The target was a DUF4240 domain-containing protein from Actinomycetes.

Target sequence: MRKRHVRSWAWEGTLDESEFWEIVEASARGGAGAGGDVSNRCGMIAAQLAERTPDQVTGFADVLAESLFRLDLRVLADTPVKGAVSRSGRPVPLSEDGFLYARCAVILAGRRAYGEVLANPSGADFSPYTSDEAAVAEELLEAAPTAFRRVTGAEWEHVEPFDCETGSNEDGWS

Starting minibinder sequence: MSLARLALRLRIFIRRIRQRRARHGGPVPLPGKRPYYRDGELRYPFYDPFERRRVLMTFAELEAYRARVRRRL

Computed backbone of the complex, before any changes:
Amino acid sequence: MRKRHVRSWAWEGTLDESEFWEIVEASARGGAGAGGDVSNRCGMIAAQLAERTPDQVTGFADVLAESLFRLDLRVLADTPVKGAVSRSGRPVPLSEDGFLYARCAVILAGRRAYGEVLANPSGADFSPYTSDEAAVAEELLEAAPTAFRRVTGAEWEHVEPFDCETGSNEDGWS
Amino acid sequence: MSLARLALRLRIFIRRIRQRRARHGGPVPLPGKRPYYRDGELRYPFYDPFERRRVLMTFAELEAYRARVRRRL
Repeated sequence: MRKRHVRSWAWEGTLDESEFWEIVEASARGGAGAGGDVSNRCGMIAAQLAERTPDQVTGFADVLAESLFRLDLRVLADTPVKGAVSRSGRPVPLSEDGFLYARCAVILAGRRAYGEVLANPSGADFSPYTSDEAAVAEELLEAAPTAFRRVTGAEWEHVEPFDCETGSNEDGWS
Repeated sequence: MSLARLALRLRIFIRRIRQRRARHGGPVPLPGKRPYYRDGELRYPFYDPFERRRVLMTFAELEAYRARVRRRL
């Protein structure tokens, strides 16, 4: 029977943006709303990805990298660390790594929060994402590598088409 | 911070370093492997994260790979 043995076309090669957000937002069900333990949420995302094909796991990483790349904007990076002051009483600048973690926190806050920040970066309230507590969201960066290792037994060597590191989006820093 | 959390953060940090090298310097060296001479050329045992396989690369092949990875940005 042709249909029974024909390879699937829809989801084997990629993971689309809507499915990305479904996975991210489903992780909030395990806690008290969207504010559940961030580390536990990232583990739940890895567990969901471990039920998918290796190509879908890499597709999640690709959407995540592009999403983080689009948030890589100087105007957001200039937001100080929430809840911190230097010994002189001045705001503590967000480090390059702190900015990456803050962007991860925006992603974990969901599609709506992400869209609101992107729609008006200069007017967005980015400060909720820059705290030390929000930085636990860096664990999101390990979700796809963890799932990939579980599904394939191989090391994660995938290089996403967008670089999520701070400063990689040159147009956002000009 | 728990020992488990510290180990996770270290793993993320090391992976980020390896990925930066893959983007700017080409394929990632396989741990514990050294280049060796074969067929009149020095060959580098690497992991190709785009093709998800092990490769032996000449210098010319490394340059072609780096150009291919950069085009995806």

All structures and outcomes described here are model predictions, untested by experiment.

The first candidate made three swaps in the binder: R to T at position 16, R to I at position 23 and R to E at position 52. These yielded a binder predicted to grip the target less firmly than the starting design, which remained the reference, the best design so far. In the binder's first helix, R16 had formed salt bridges with target D97 and E165, and R23 with target E160, while R52, on the second strand, had no stable partner. The variant could not be placed reliably, plausibly because it had lost positive charges facing an acidic surface.

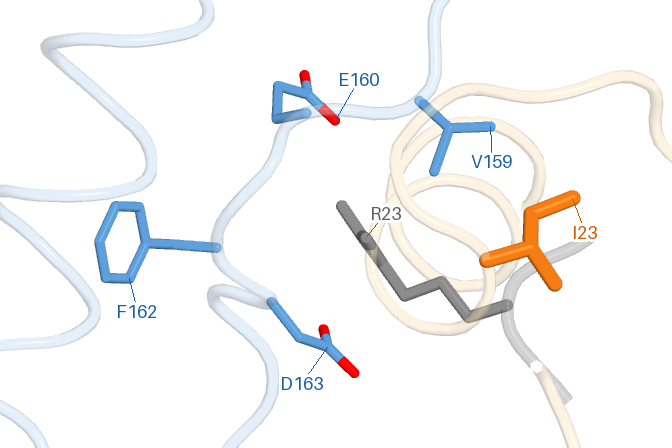
R to I at position 23, overlaid on the earlier pose, with the old side chain gray, the new one orange and target V159, E160, F162 and D163 blue. Here and below, any dashes link polar atoms that lie close in one sampled model; the description keeps to bonds found in a majority of the models.

The next candidate combined R to I at position 21, R to E at position 34 and E to A at position 51. Its predicted binding was on par with that of the reference. None of these positions held a lasting contact before or after, which may explain why the charge changes were tolerated. The binder shifted, and its R5 left target V136. The swaps were not kept.

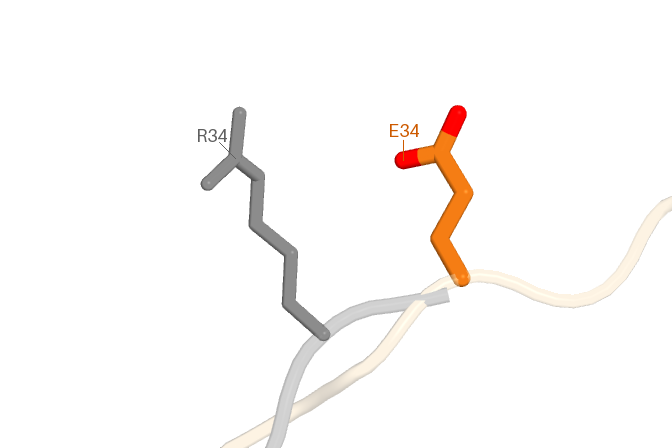
R to E at position 34, with the old binder overlaid on the new pose and no target residue near enough to draw.

With R to H at position 9 and F to Y at position 13, the binder's engagement with the target was expected to be enhanced. Binder R9 had formed a salt bridge with target E138, whereas H9 hydrogen-bonded to that glutamate and rested against it. Y13, a helical turn away, grazed target D97, where F13 had made no regular contact. The pose moved, and binder R5 lost its salt bridge to target E139. A compact, polar ring may fit beside E138 better than a long arginine, although this candidate could not separate the two swaps. Both entered the new reference.

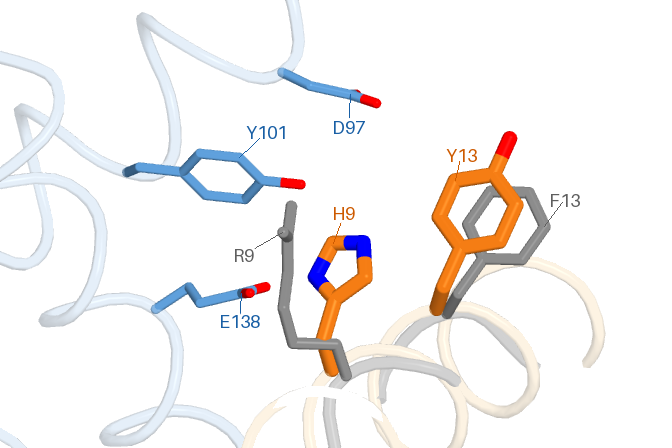
R to H at position 9 and F to Y at position 13, with target D97, Y101 and E138.

Incorporating I to K at position 12, Q to V at position 19 and F to M at position 50 was predicted to reduce affinity sharply. Binder I12 had nestled among target E138, E139, L141 and E142, while Q19 had hydrogen-bonded to target E160 and the backbone of H158. F50 lay in a binder loop without a fixed partner. Lysine put a charge in a packing position and valine removed a hydrogen-bonding amide, so either could explain why no dependable pose emerged. The reference stood.

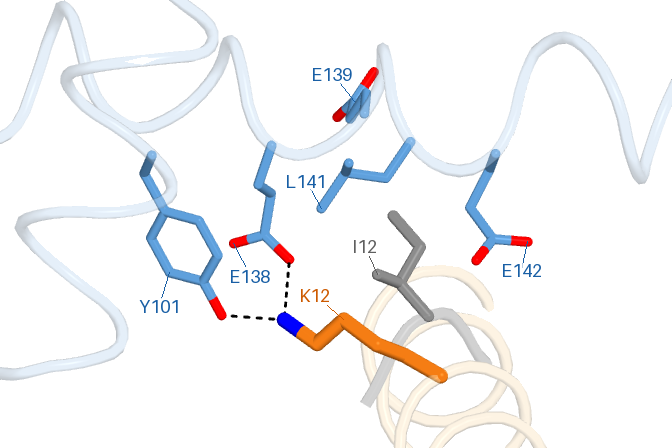
I to K at position 12, with target Y101, E138, E139, L141 and E142.

In the variant with P to A at position 35, modelled recognition of the target was intact. Neither residue at this loop position touched the target consistently. The pose shifted, but the rigidity of proline seemed to matter little here. The swap was not carried forward.

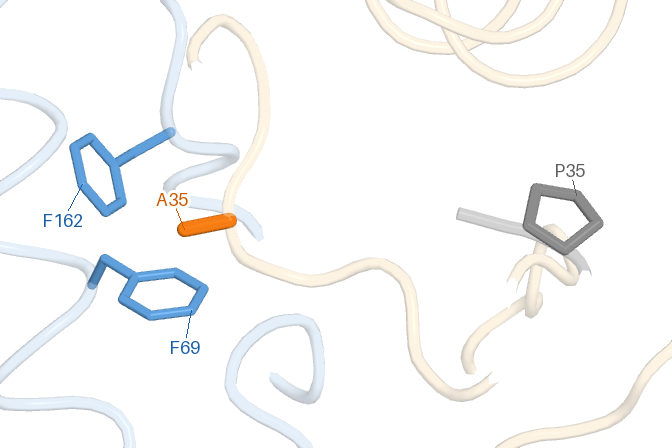
P to A at position 35, with the old binder overlaid on the new pose beside target F69 and F162.

Swapping F to V at position 50 yielded a binder predicted to grip the target more firmly than the reference. This loop residue had no stable target contact in either form. The pose shifted, however, and nearby binder R52 gained salt bridges to target E96, D97 and E165. The benefit was therefore probably indirect, with the smaller side chain perhaps letting R52 approach the acidic patch. This candidate became the reference.

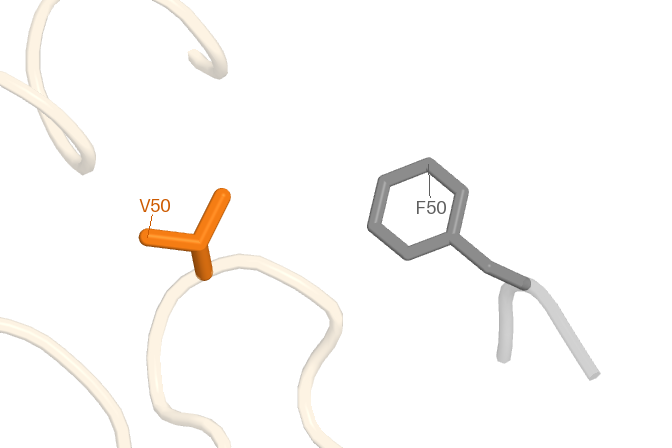
F to V at position 50, with the old binder overlaid on the new pose and no target residue within drawing range.

After Q to F at position 19 and R to N at position 20, computed binding was far worse than that of the reference. Binder Q19 had hydrogen-bonded to the backbone of target H158, and R20 had lain against target E165 in a salt bridge. A phenyl ring cannot supply that hydrogen bond, and asparagine is short and uncharged. Either loss might account for the lack of a credible pose, and both swaps were dropped.

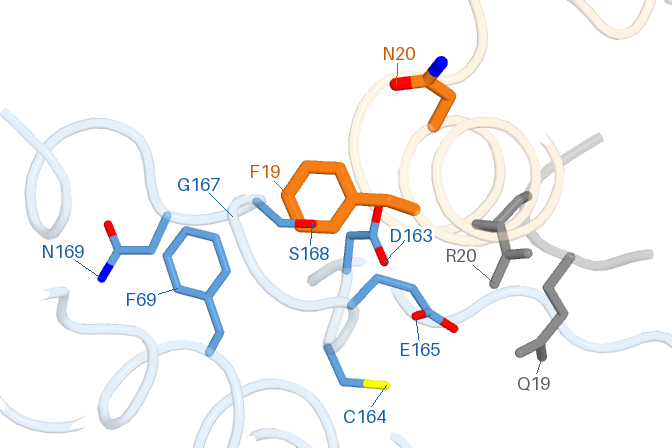
Q to F at position 19 and R to N at position 20, overlaid on the earlier pose near target residues including F69, D163, C164 and E165.

With I to K at position 12 alone, engagement was expected to be severely impaired. The isoleucine's packing against target E138, E139, L141 and E142 gave way to a complex that could not be modelled with confidence. Lysine might seem a natural partner for glutamates, but this spot apparently favored a compact, uncharged residue against the leucine and the glutamates' hydrocarbon stems. The reference kept I12.

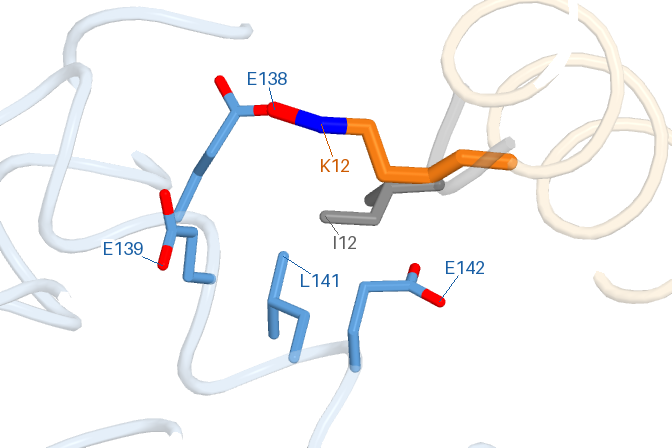
I to K at position 12, with target E138, E139, L141 and E142.

Incorporating R to A at position 43 was predicted to reduce affinity. Neither side chain at this loop position engaged the target steadily, yet the pose shifted and binder R52 lost its salt bridges to target E96, D97 and E165. R43 may have helped position that part of the binder, though the contacts did not show how. It was retained.

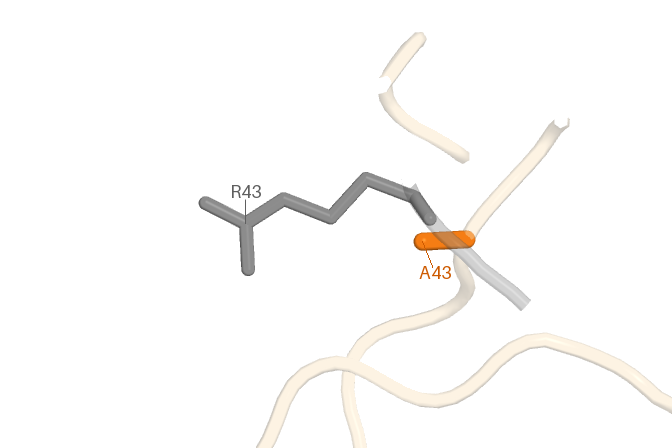
R to A at position 43, with the old binder overlaid on the new pose and no target residue close enough to show.

In the candidate with L to D at position 8, R to L at position 16 and R to I at position 23, predicted recognition was much poorer. Binder L8 had leaned on target E139 and E142, where an aspartate would face like charges. The other swaps removed the salt bridges from binder R16 to target D97 and E165 and from binder R23 to target E160 and D163. No reliable pose was found. Each swap plausibly worsened the charge match, and none was kept.

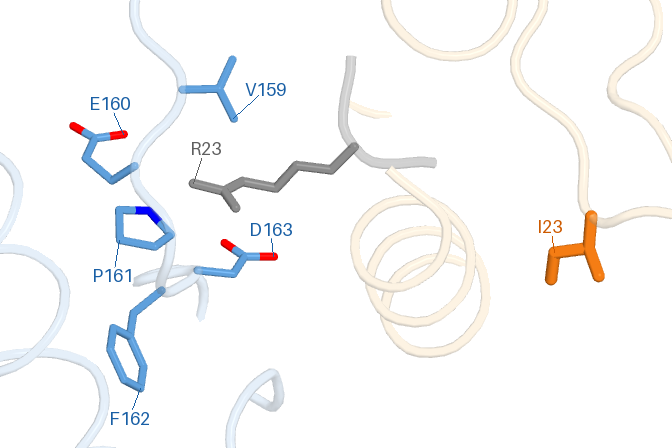
R to I at position 23, overlaid on the earlier pose with target V159, E160, P161, F162 and D163.

Swapping H to R at position 9 yielded a binder modelled to grip the target far less firmly than the reference. The restored arginine replaced histidine's hydrogen bond to target E138 with a salt bridge, and binder R5 paired with target E139. In the shifted pose, however, binder R52 lost its bridges to target E96, D97 and E165. This reversal isolated the value of H9, which stayed, and suggested that an attractive local ion pair can come at the expense of overall placement.

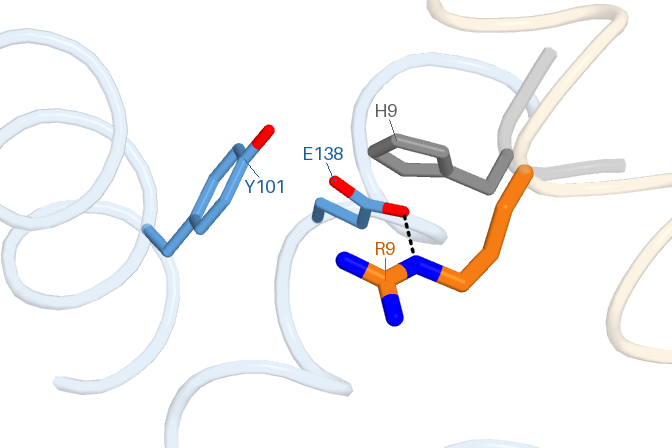
H to R at position 9, with target Y101 and E138.

Predicted binding after R to M at position 16 was far worse than that of the reference. Binder R16 had laid its stem against target L100 while its charged tip paired with D97 and E165. Methionine can mimic the stem but not the tip, and the variant had no convincing pose. The charge thus appeared central to the role of R16, which was retained.

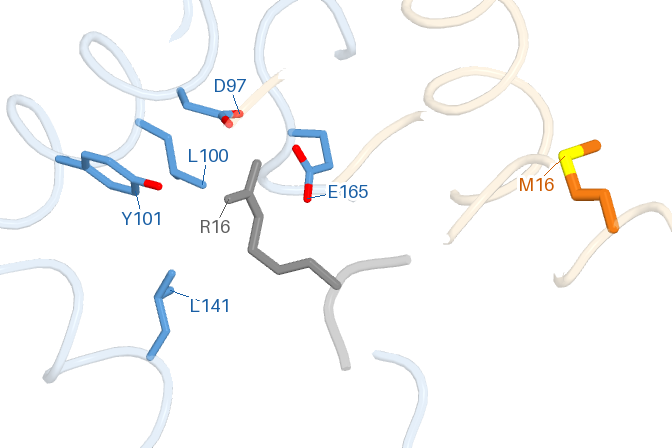
R to M at position 16, overlaid on the earlier pose with target D97, L100, Y101, L141 and E165.

With H to R at position 9 and P to T at position 35, engagement was expected to be impaired. Binder R9 again formed a salt bridge with target E138, the pose again moved, and binder R52 again lost its acidic partners. Loop position 35 still made no lasting contact. The penalty was smaller than with the position 9 swap alone, a difference the contacts did not readily explain. The reference was unchanged.

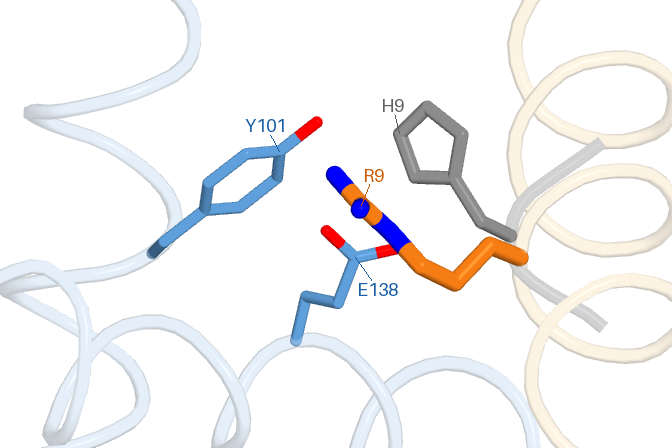
H to R at position 9, shown beside target Y101 and E138.

Incorporating L to P at position 42, R to K at position 52 and V to R at position 55 was predicted to boost affinity greatly. None of the new residues, P42 in a loop or K52 and R55 on the second strand, held the target steadily, so the salt bridges of R52 were gone. Elsewhere, binder R20 moved from target E165 to pair with D163, and binder P31 settled against E165. These contacts did not clearly explain so large a gain. Proline may have stiffened its loop, and added positive charge may have suited the acidic target, but no swap could be credited alone. All three passed into the new reference.

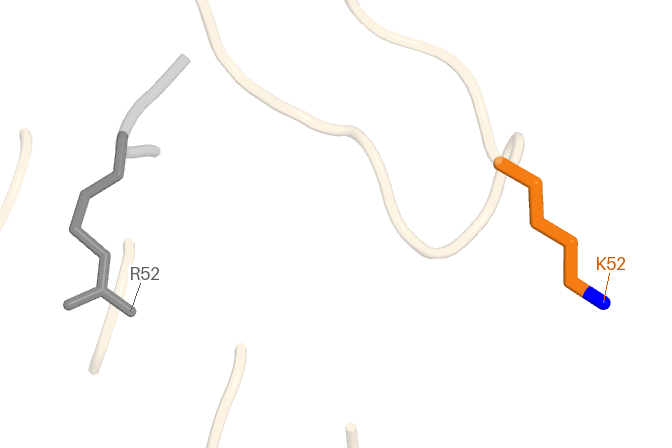
R to K at position 52, with the old binder overlaid on the new pose and no target residue near enough to appear.

In the candidate with I to N at position 12, R to H at position 20 and G to N at position 32, modelled recognition was poorer. Binder N12 hydrogen-bonded to target E138 and still touched L141 and E142, but no longer E139. H20 made a hydrogen bond to target D163 in place of a salt bridge, and loop residue N32 rested on target E96, which glycine had only brushed. Binder R23 also lost its hydrogen bond to the backbone of target F162. The new contacts apparently did not repay the lost nonpolar packing and charge pairing, and the swaps were discarded.

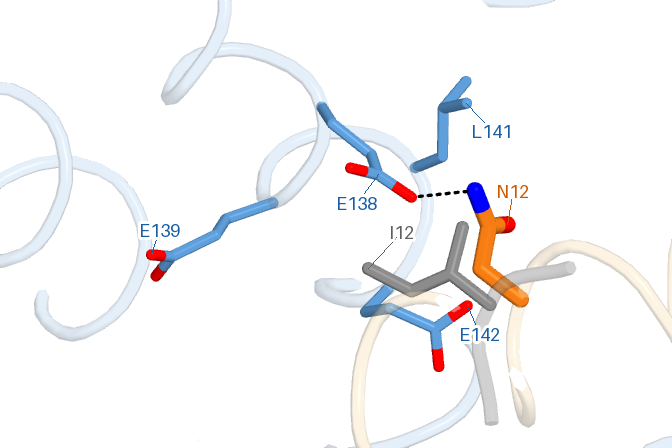
I to N at position 12, with target E138, E139, L141 and E142.

Swapping R to Y at position 5, L to F at position 8 and R to E at position 16 yielded a binder predicted to grip the target far less firmly. Binder R5 had formed a salt bridge with target E139, and L8 had rested on the same residue. Both became bulky aromatics, while the new glutamate would face target D97 and E165. The variant could not be positioned with confidence. Charge repulsion at position 16 was a likely contributor, though it was not isolated here, and the reference stood.

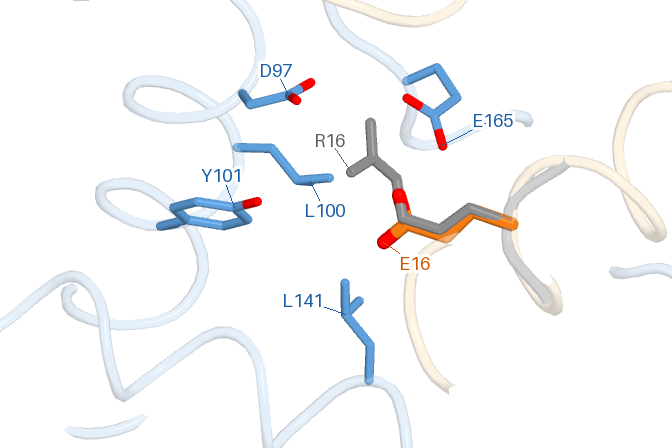
R to E at position 16, overlaid on the earlier pose with target D97, L100, Y101, L141 and E165.

The best design overall carried R to H at position 9, F to Y at position 13, L to P at position 42, F to V at position 50, R to K at position 52 and V to R at position 55. It was predicted to bind far better than the start, with a confidently modelled interface.

Final sequence: MSLARLALHLRIYIRRIRQRRARHGGPVPLPGKRPYYRDGEPRYPFYDPVEKRRRLMTFAELEAYRARVRRRL

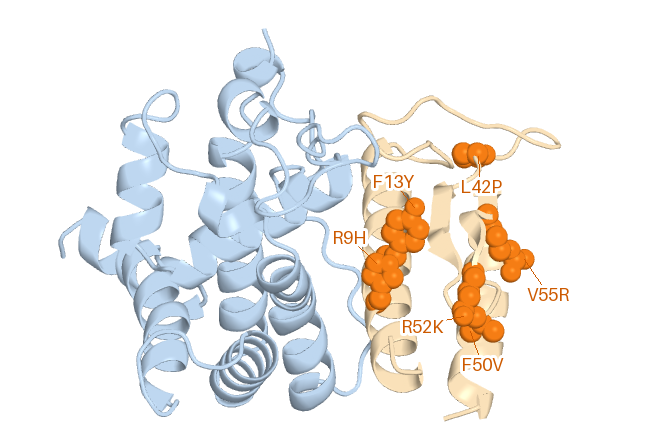
The final complex, with the target pale blue, the binder pale orange and the side chains that differ from the start as orange spheres.

The predictions favored an arginine-rich helix laid along the target's acidic surface. Binder R16, paired with target D97 and E165 and resting on L100, had the clearest support, since every candidate that replaced it fared worse. Binder R5 paired with target E139, R11 and R15 with target E142, R20 with target D163, and R23 with target E160 and D163. Binder R15, Q19 and R23 also hydrogen-bonded to the target's backbone. Among these charges, the models preferred nonpolar I12 against target L141 and its neighboring glutamates, and histidine over arginine at position 9 beside target E138. Binder L8 added packing on target E139, while loop residues P31 and K33 reached target E165 and D97, respectively.

The predictions disfavored removing the charge at binder position 16, placing lysine at 12, restoring arginine at 9 and trimming R43 to alanine. Evidence from combined swaps also argued, less directly, against an acid at 8 or 16, nonpolar residues at 19 or 23, and losing arginine at 20. Positions without steady target contact mattered too: valine was favored over phenylalanine at 50, and P42, K52 and R55 were favored as a set.